The surface this binder covers is a mostly helical face of a UBX domain-containing protein from Methanomicrobia, where aromatic and other nonpolar side chains lie among charged ones. The binder is a 120-residue nanobody that reaches this face with its three CDR loops and part of its framework. All structures and binding effects described here come from computation, and none has been measured.

Target sequence: MGLSDQNLKESKNYRIMIDSEGIGHIRILRRINLRTLMEIFKDLYMELKKNPEKSPHMRIYVSPSIYEEMSDNMKYFHEFAVSCMDGTFELIIIS

Starting nanobody: QVQLQESGGGLVQPGGSLRLSCAASGSISSFRYIGWYRQAPGKQREQVATIFYGGKIEYADSVKGRFTISRDNAKNTVYLQMNSLKPEDTAVYYCNAFRKEGRRDIEESWGQGTQVTVSS

Predicted starting complex, target first:
């Protein structure tokens, strides 16, 4: 599986990529369950960790409506991800 | 690295029951999630049941009401009670776990799988 400016995984529900600066991006396109969120995080973290010169850095993007649909699961996931990454994880709500 | 070993699979008639066990070589009380996936021939691996840190549980829609996941922290073991089994439950069942290892480290573990066959 390649790592450059390309999608690591794509489905109708989400997209994962690593950009040319080595930042991981998770775009949530439709509602997904908590286990899938955790798997996306784990897969991306393991890929980012392969670069020993950078600490893993991630951003997750979600619309307000999908955030509301996933409410408790998104809050749980956000707290978990922040606890793993010491401030190099960002949740971005896009209108 | 934590090792996971499944047991309890086998051949069963439709409507029957099985109980799967997943024994971990280390403490399971701090796992961020631990649970079960399954993979039938020619199909993608799919979630069956997962326990998250703090006690939240998720089931796949296809098993709700028939399967129950539980854990025994003292024995470092997670169980999957499978009732009212159907031929479509035939698959290799994998135990899977995810935990935080120290500062900024994470660890995913998979068992080798146990075969469940529901003959029709």
């Amino acid at each position: 599986m390649g790592l450059s400016d390309q999608n690591l995984k794509e489905s109708k529900n989400y997209r994962i990529m690593i950009d040319s600066e080595g930042i991981g991006h998770i775009r949530i396109l439709r509602r997904i369950n908590l286990r899938t969120l955790m798997e996306i995080f784990k897969d991306l973290y393991m890929e980012l960790k392969k670069n020993p010169e950078k600490s893993p850095h991630m951003r997750i993007y979600v619309s307000p409506s999908i955030y509301e649909e996933m409410s408790d699961n998104m809050k749980y996931f956000h707290e978990f991800a922040v606890s793993c990454m010491d401030g190099t994880f960002e949740l971005i709500i896009i209108s | 690295q934590v090792q996971l070993q499944e047991s309890g699979g086998g051949l069963v008639q439709p409507g029957g029951s099985l109980r799967l066990s997943c024994a971990a070589s280390g403490s399971i009380s701090s796992f961020r999630y631990i649970g079960w996936y399954r993979q039938a021939p020619g199909k993608q691996r799919e979630q069956v049941a997962t326990i998250f840190y703090g006690g939240k549980i998720e089931y796949a829609d296809s098993v709700k009401g028939r399967f129950t996941i539980s854990r025994d922290n003292a024995k470092n073991t997670v169980y999957l009670q499978m009732n009212s089994l159907k031929p479509e439950d035939t698959a290799v069942y994998y135990c899977n776990a995810f935990r935080k290892e120290g500062r900024r480290d994470i660890e995913e573990s998979w068992g080798q799988g146990t075969q469940v066959t529901v003959s029709s």

Residues are numbered sequentially along each chain, not by an antibody scheme. Every edit is to the nanobody, and each variant is built on and compared with the current lead, initially the starting design.

The first variant makes two CDR3 edits, R103H and I106D. R103 only grazes target D86, while I106 rests against target K42, Y45 and M46. Predicted affinity is essentially unchanged, and the starting design remains the lead. H103 stays peripheral, and D106 forms a hydrogen bond to target Y45 and a salt bridge with K49. These may offset the lost nonpolar contact and the hydrogen bonds that the binder's K100 and R104 give up.

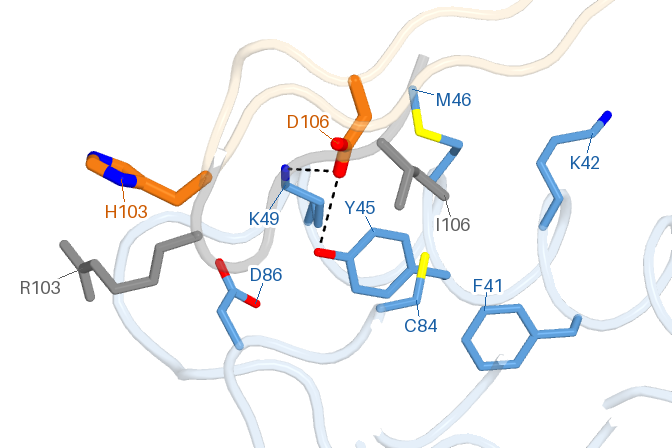
I106D and R103H beside target Y45, K49 and D86, with old side chains gray, new ones orange and target residues blue. Dashes in these pictures mark polar contacts in a single prediction; the text counts only contacts that most of the models share.

Next, I106D is paired with Y33K in CDR1, where the tyrosine lies against target R35 and M38. This is expected to reduce affinity sharply. The variant cannot be placed reliably on the target. Since I106D was tolerated before, Y33K is the likelier cause: it removes a ring and brings a positive charge toward an arginine.

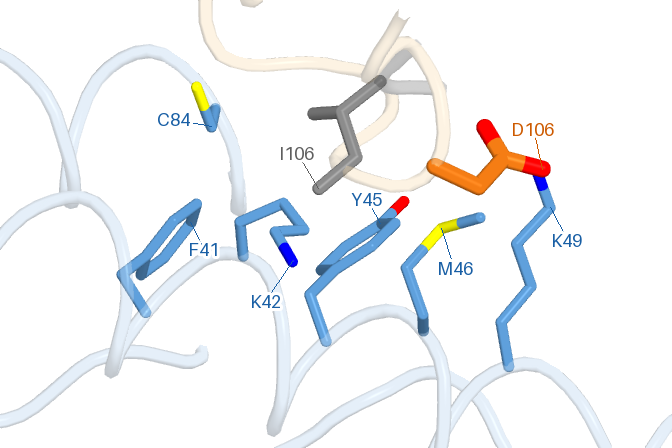
I106D near target K42, Y45 and M46, with the variant overlaid on the earlier pose.

F52P and Y53W alter neighbors in CDR2. F52 sits against target L34 and R35, and Y53 makes a backbone hydrogen bond to target Y76. Computed binding goes down steeply, and no dependable binding geometry emerges. Proline could distort the loop while removing an aromatic contact, and tryptophan could crowd the site, but their effects cannot be separated.

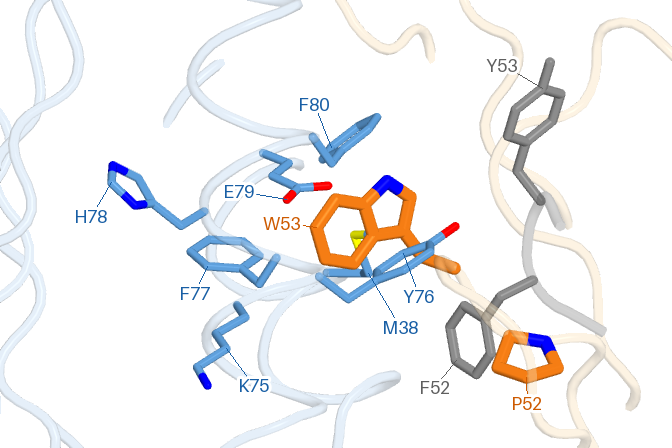
F52P and Y53W near target M38, Y76 and F80, with the variant overlaid on the earlier pose.

R32V changes a CDR1 arginine that leans on target F80. Predicted affinity rises, and this variant becomes the current lead. Valine keeps the F80 contact, although the binder's F98 loses its own and R104 loses hydrogen bonds. With no contact gained, the reason is uncertain, but a compact nonpolar group may suit the phenylalanine better than a long, charged one.

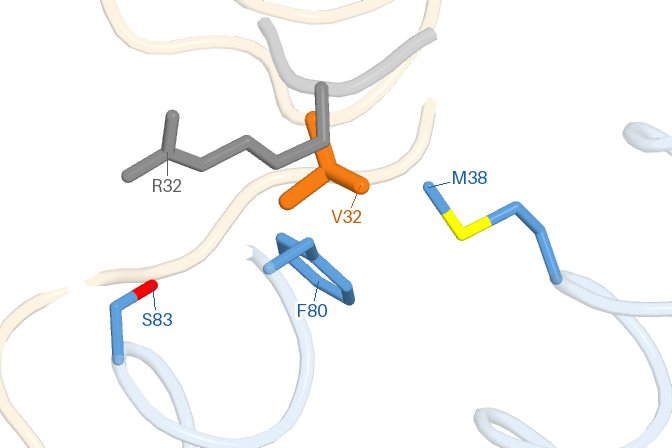
R32V beside target M38, F80 and S83.

On this background come K100S and R103N, both in CDR3. K100 hydrogen-bonds to the backbone of target S83 and touches C84, while R103 now has a backbone hydrogen bond to target Y45 and lies against D86. The pair is predicted to weaken binding and is set aside. N103 hydrogen-bonds to target D86, but S100 only brushes C84. Serine may be too short to replace the lysine, though the lost Y45 bond could also matter.

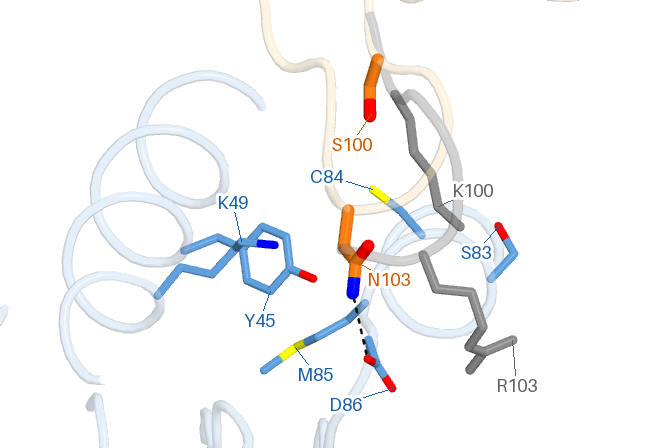
K100S and R103N near target Y45, S83, C84 and D86.

Y33F, G54A and N96D span all three loops. Y33 contacts target R35 and M38, G54 skims target Y76, and N96 hydrogen-bonds to target R35. Computed binding goes down, so the lead is unchanged. F33 and A54 behave much like their predecessors. D96 gains a salt bridge with target R35 but sits near the negative E39, and the binder's framework Y37 loses its hydrogen bonds to both. Repulsion and a disturbed polar network plausibly outweigh the new charge pair.

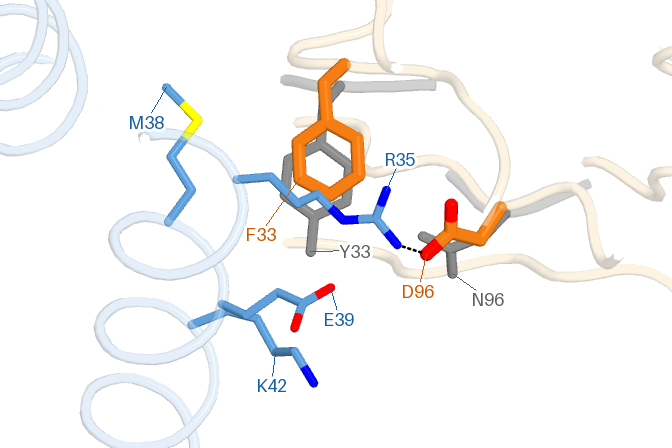
Y33F and N96D beside target R35, M38 and E39.

T50S and Y53G shrink two CDR2 residues, which hydrogen-bond to target R35 and, through the backbone, to target Y76, respectively. Predicted affinity falls a long way. G53 keeps its backbone bond, but S50 scarcely reaches R35, and the binder's Y37 loses its bond to target E39. Threonine's methyl group may help aim its hydroxyl, and glycine may also make the loop too flexible.

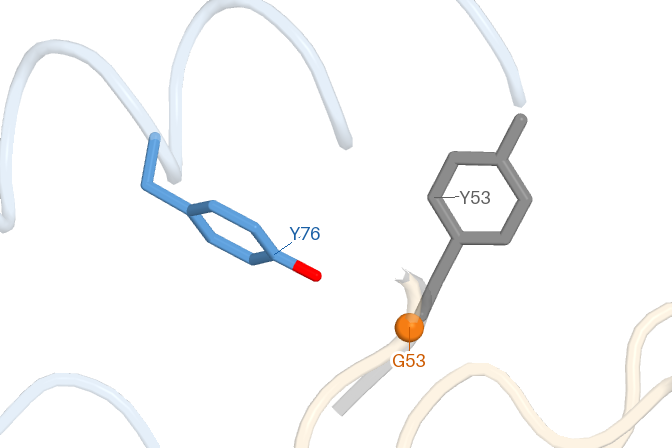
Y53G beside target Y76.

Another variant combines Y33I, N96D and K100Y. The old residues contact target R35 and M38, hydrogen-bond to R35, and hold the S83 and C84 patch, respectively. A large drop in affinity is expected. The complex is too uncertain for new contacts to be read. Both ends of the interface change at once, so no single edit can be blamed.

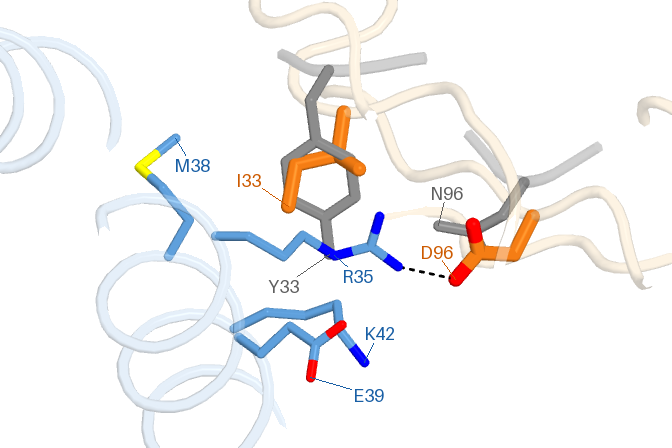
Y33I and N96D near target R35, M38 and E39.

Y53S and F98L replace two aromatic residues. Y53 binds target Y76 through its backbone, and F98, in CDR3, lies against target K42. The pair is predicted to strengthen binding greatly, and it joins R32V in the current lead. S53 keeps the backbone bond and adds a side-chain hydrogen bond to Y76, while L98 retains the K42 contact. The binder's V32, K100 and R104 also gain hydrogen bonds, to target Y76, S83 and Y45 respectively. Smaller side chains may let the loops settle, with serine offering a hydroxyl that glycine lacked, but neither edit is tested alone.

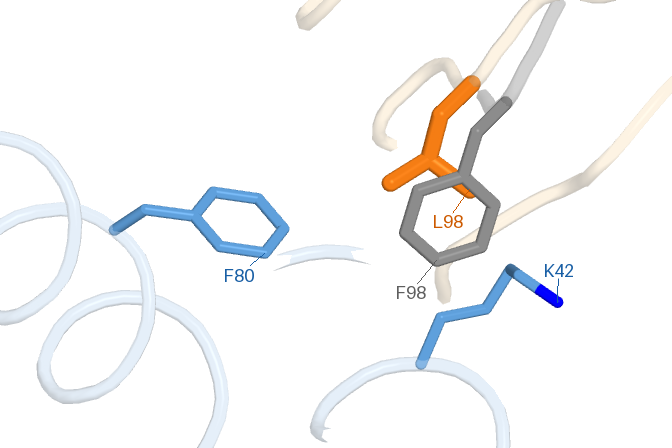
F98L beside target K42 and F80.

V32T, E58K and N96Q follow. V32 contacts target Y76 and F80, and N96 hydrogen-bonds to target R35. E58, in CDR2, rests on target N33 and L34 and hydrogen-bonds to the backbone of L34 and R35. Computed binding drops heavily, leaving no trustworthy model of the complex. The charge reversal is a natural suspect, since lysine cannot accept hydrogen bonds from backbone amides as glutamate can, though the other edits may contribute.

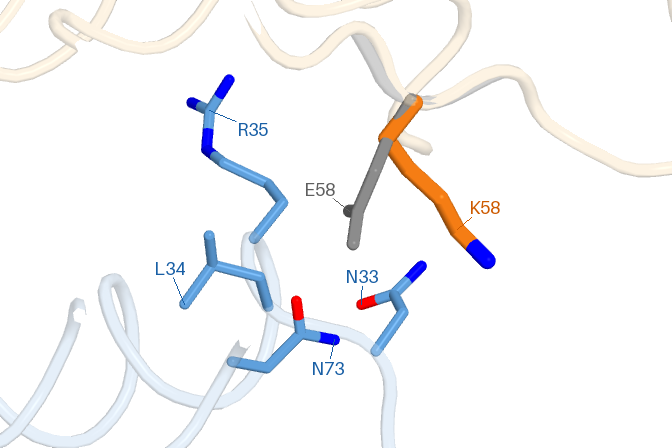
E58K near target N33, L34 and R35, with the variant overlaid on the earlier pose.

T50E, R103T and E108D each change a polar contact. T50 hydrogen-bonds to target R35, R103 now forms a salt bridge with target D86, and E108, in CDR3, forms one with target K42. Together they are expected to reduce affinity substantially. E50 pairs with R35, D108 keeps the K42 bridge, and T103 gives up the D86 bridge. The contacts do not readily explain so large a loss, although glutamate may be hard to accommodate in threonine's space.

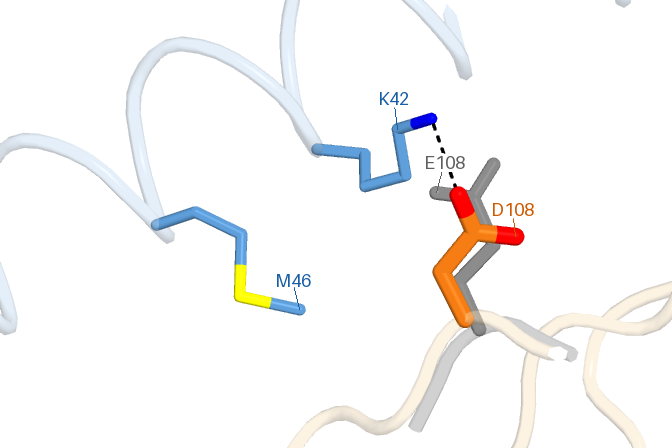
E108D beside target K42 and M46.

K56T and E58I both fall in CDR2. K56 touches target L34 and hydrogen-bonds to N73, while E58 holds the target backbone at L34 and R35. Predicted affinity falls markedly. The nanobody adopts a different pose, with T56 hydrogen-bonding to target E79 and I58 against Y76 and E79. As with E58K, the carboxylate is gone, suggesting that it helps fix the binder's orientation.

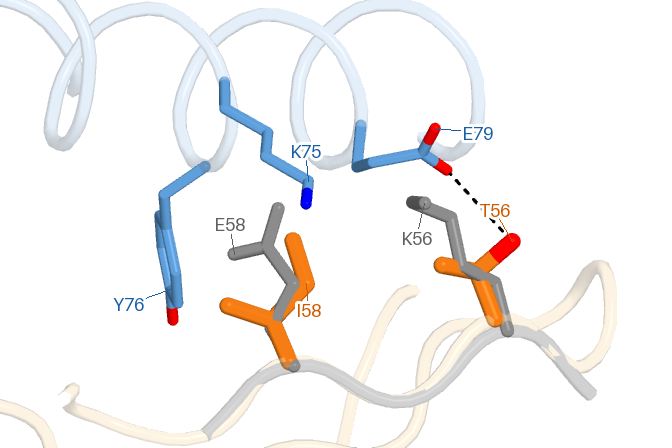
E58I and K56T near target K75, Y76 and E79, with the old binder overlaid on the new pose.

I106L swaps an isoleucine that contacts target K42, Y45 and M46 for its isomer. Computed binding holds about level, and the lead stays as it is. L106 lies against target Y45 and F80, and the binder's V32 loses its backbone bond to target Y76. One set of nonpolar contacts appears to be traded for a comparable one.

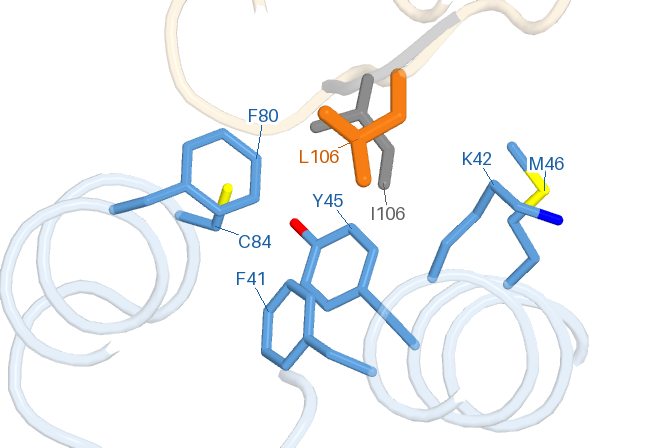
I106L among target K42, Y45, M46 and F80.

I106L then appears with K56I and R103G. K56 contacts target L34 and N73, and R103 has its salt bridge with target D86. This combination is expected to enhance affinity, and all three edits enter the current lead. I56 nestles against target L34 and Y76, L106 contacts K42, Y45 and F80, and G103 makes only glancing contact. Because I106L alone was neutral, the gain probably involves the other edits: isoleucine suits its nonpolar neighbors, and glycine may let CDR3 relax.

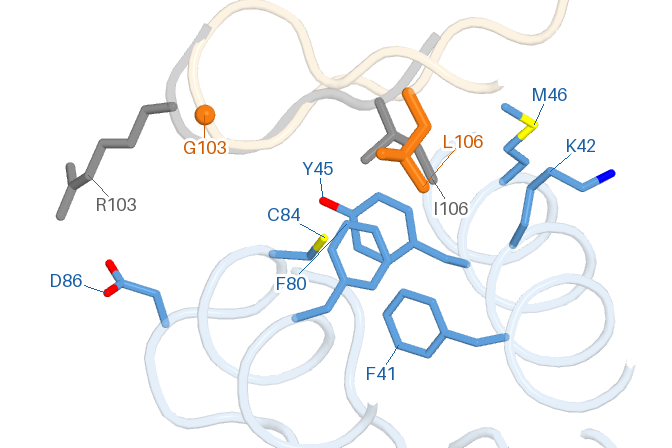
I106L and R103G near target K42, Y45, F80 and D86.

F52G removes a ring that now touches target L34, R35 and Y76. It is predicted to weaken binding severely, and no convincing placement of the nanobody remains. As a lone edit, it shows how much the modelled complex depends on F52. Glycine probably leaves a gap and loosens CDR2, and the lost ring could also explain the earlier F52P result.

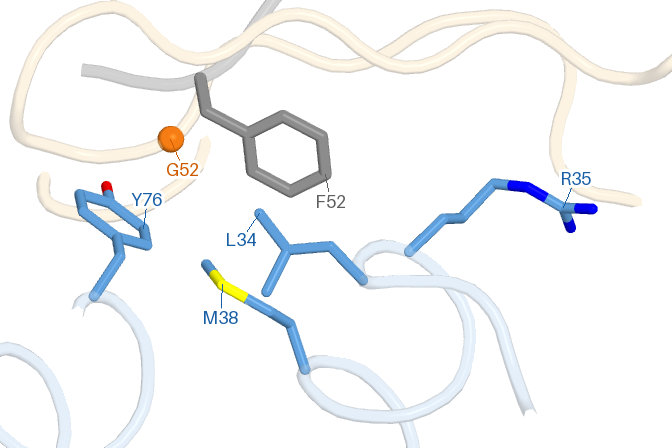
F52G beside target L34, R35, M38 and Y76.

F31L in CDR1 is combined with G102S and E108T in CDR3. F31 and G102 have no persistent target contact, whereas E108 has its salt bridge with target K42. Predicted affinity hardly moves, and the edits are not kept. L31 and S102 remain off the interface, and T108 only grazes K42. The bridge seems dispensable, perhaps offset by a new backbone hydrogen bond from the binder's G103 to target K49.

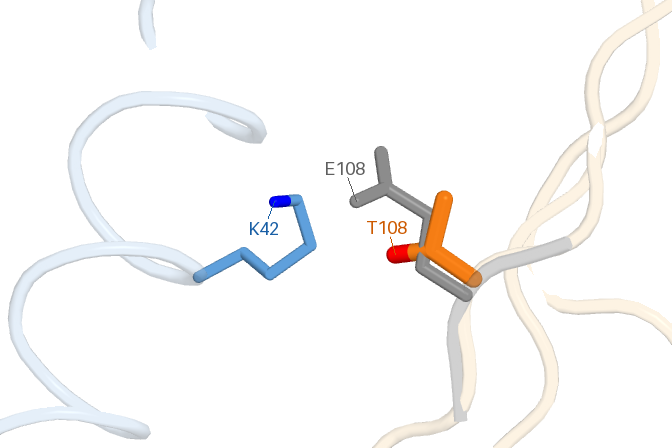
E108T beside target K42.

E101T changes a CDR3 residue with no lasting target contact. No appreciable change in binding is computed, so the lead stands. T101 also stays clear, while the binder's K100 shifts some contact from target S83 to F80. The side chain at 101 probably faces solvent, where its charge matters little.

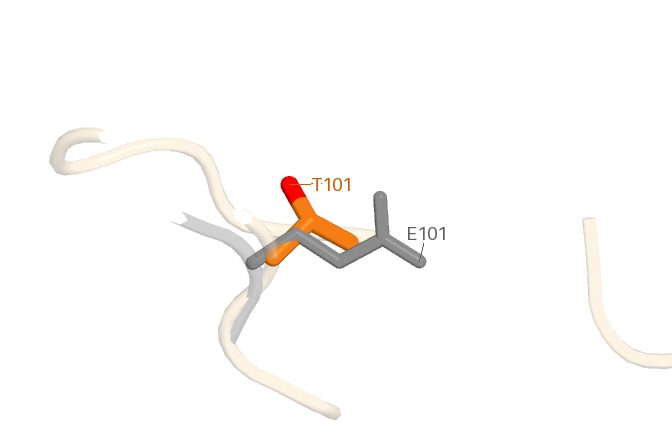
E101T, with no target residue close enough to draw.

F31L is also tried alone, replacing a ring that makes no consistent contact with the target. Affinity is expected to stay about the same, and the edit is left out. L31 makes no steady contact either, which likely explains the indifference.

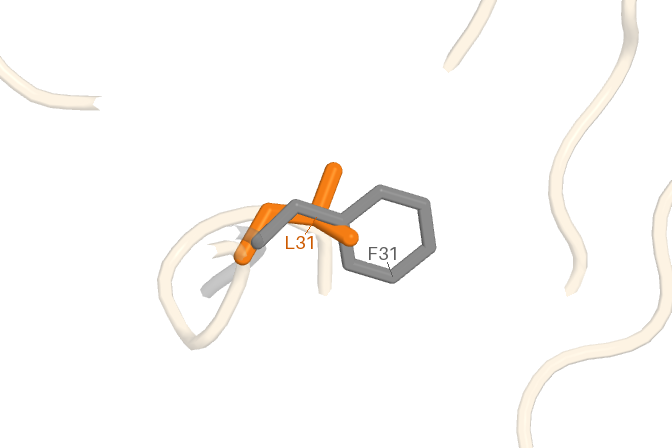
F31L, with no target residue near enough to show.

The best design overall carries R32V, Y53S, K56I, F98L, R103G and I106L. Its modelled interface is confident, and its predicted affinity is far above that of the start.

Final nanobody: QVQLQESGGGLVQPGGSLRLSCAASGSISSFVYIGWYRQAPGKQREQVATIFSGGIIEYADSVKGRFTISRDNAKNTVYLQMNSLKPEDTAVYYCNALRKEGGRDLEESWGQGTQVTVSS

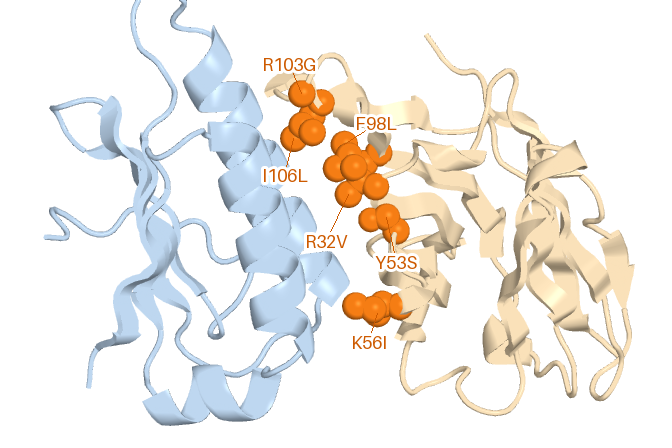
The whole final complex, with the target pale blue, the binder pale orange and side chains that differ from the start as orange spheres.

The predictions favor a binder that keeps its hold around target L34, R35, M38 and E39. That means aromatic rings at binder positions 33 and 52, neutral hydrogen-bonding residues in Y37, T50 and N96, and a carboxylate at 58 for the target backbone. F52 has the most direct support, since the others are edited only in combination or not at all. Around target Y76 and F80, the favored side chains are compact: valine at 32, serine at 53 and isoleucine at 56. In CDR3, the models favor leucine at 98 against target K42 and lysine at 100 reaching S83 and C84, with leucine or isoleucine at 106 beside Y45. Binder positions 31, 101, 102, 103 and 108 appear more permissive.

The predictions argue against removing the ring at 33 or 52, replacing E58, or shortening K100. They also give no support to adding acids at 50 or 96, where the new salt bridges with target R35 come only in variants with lower predicted affinity.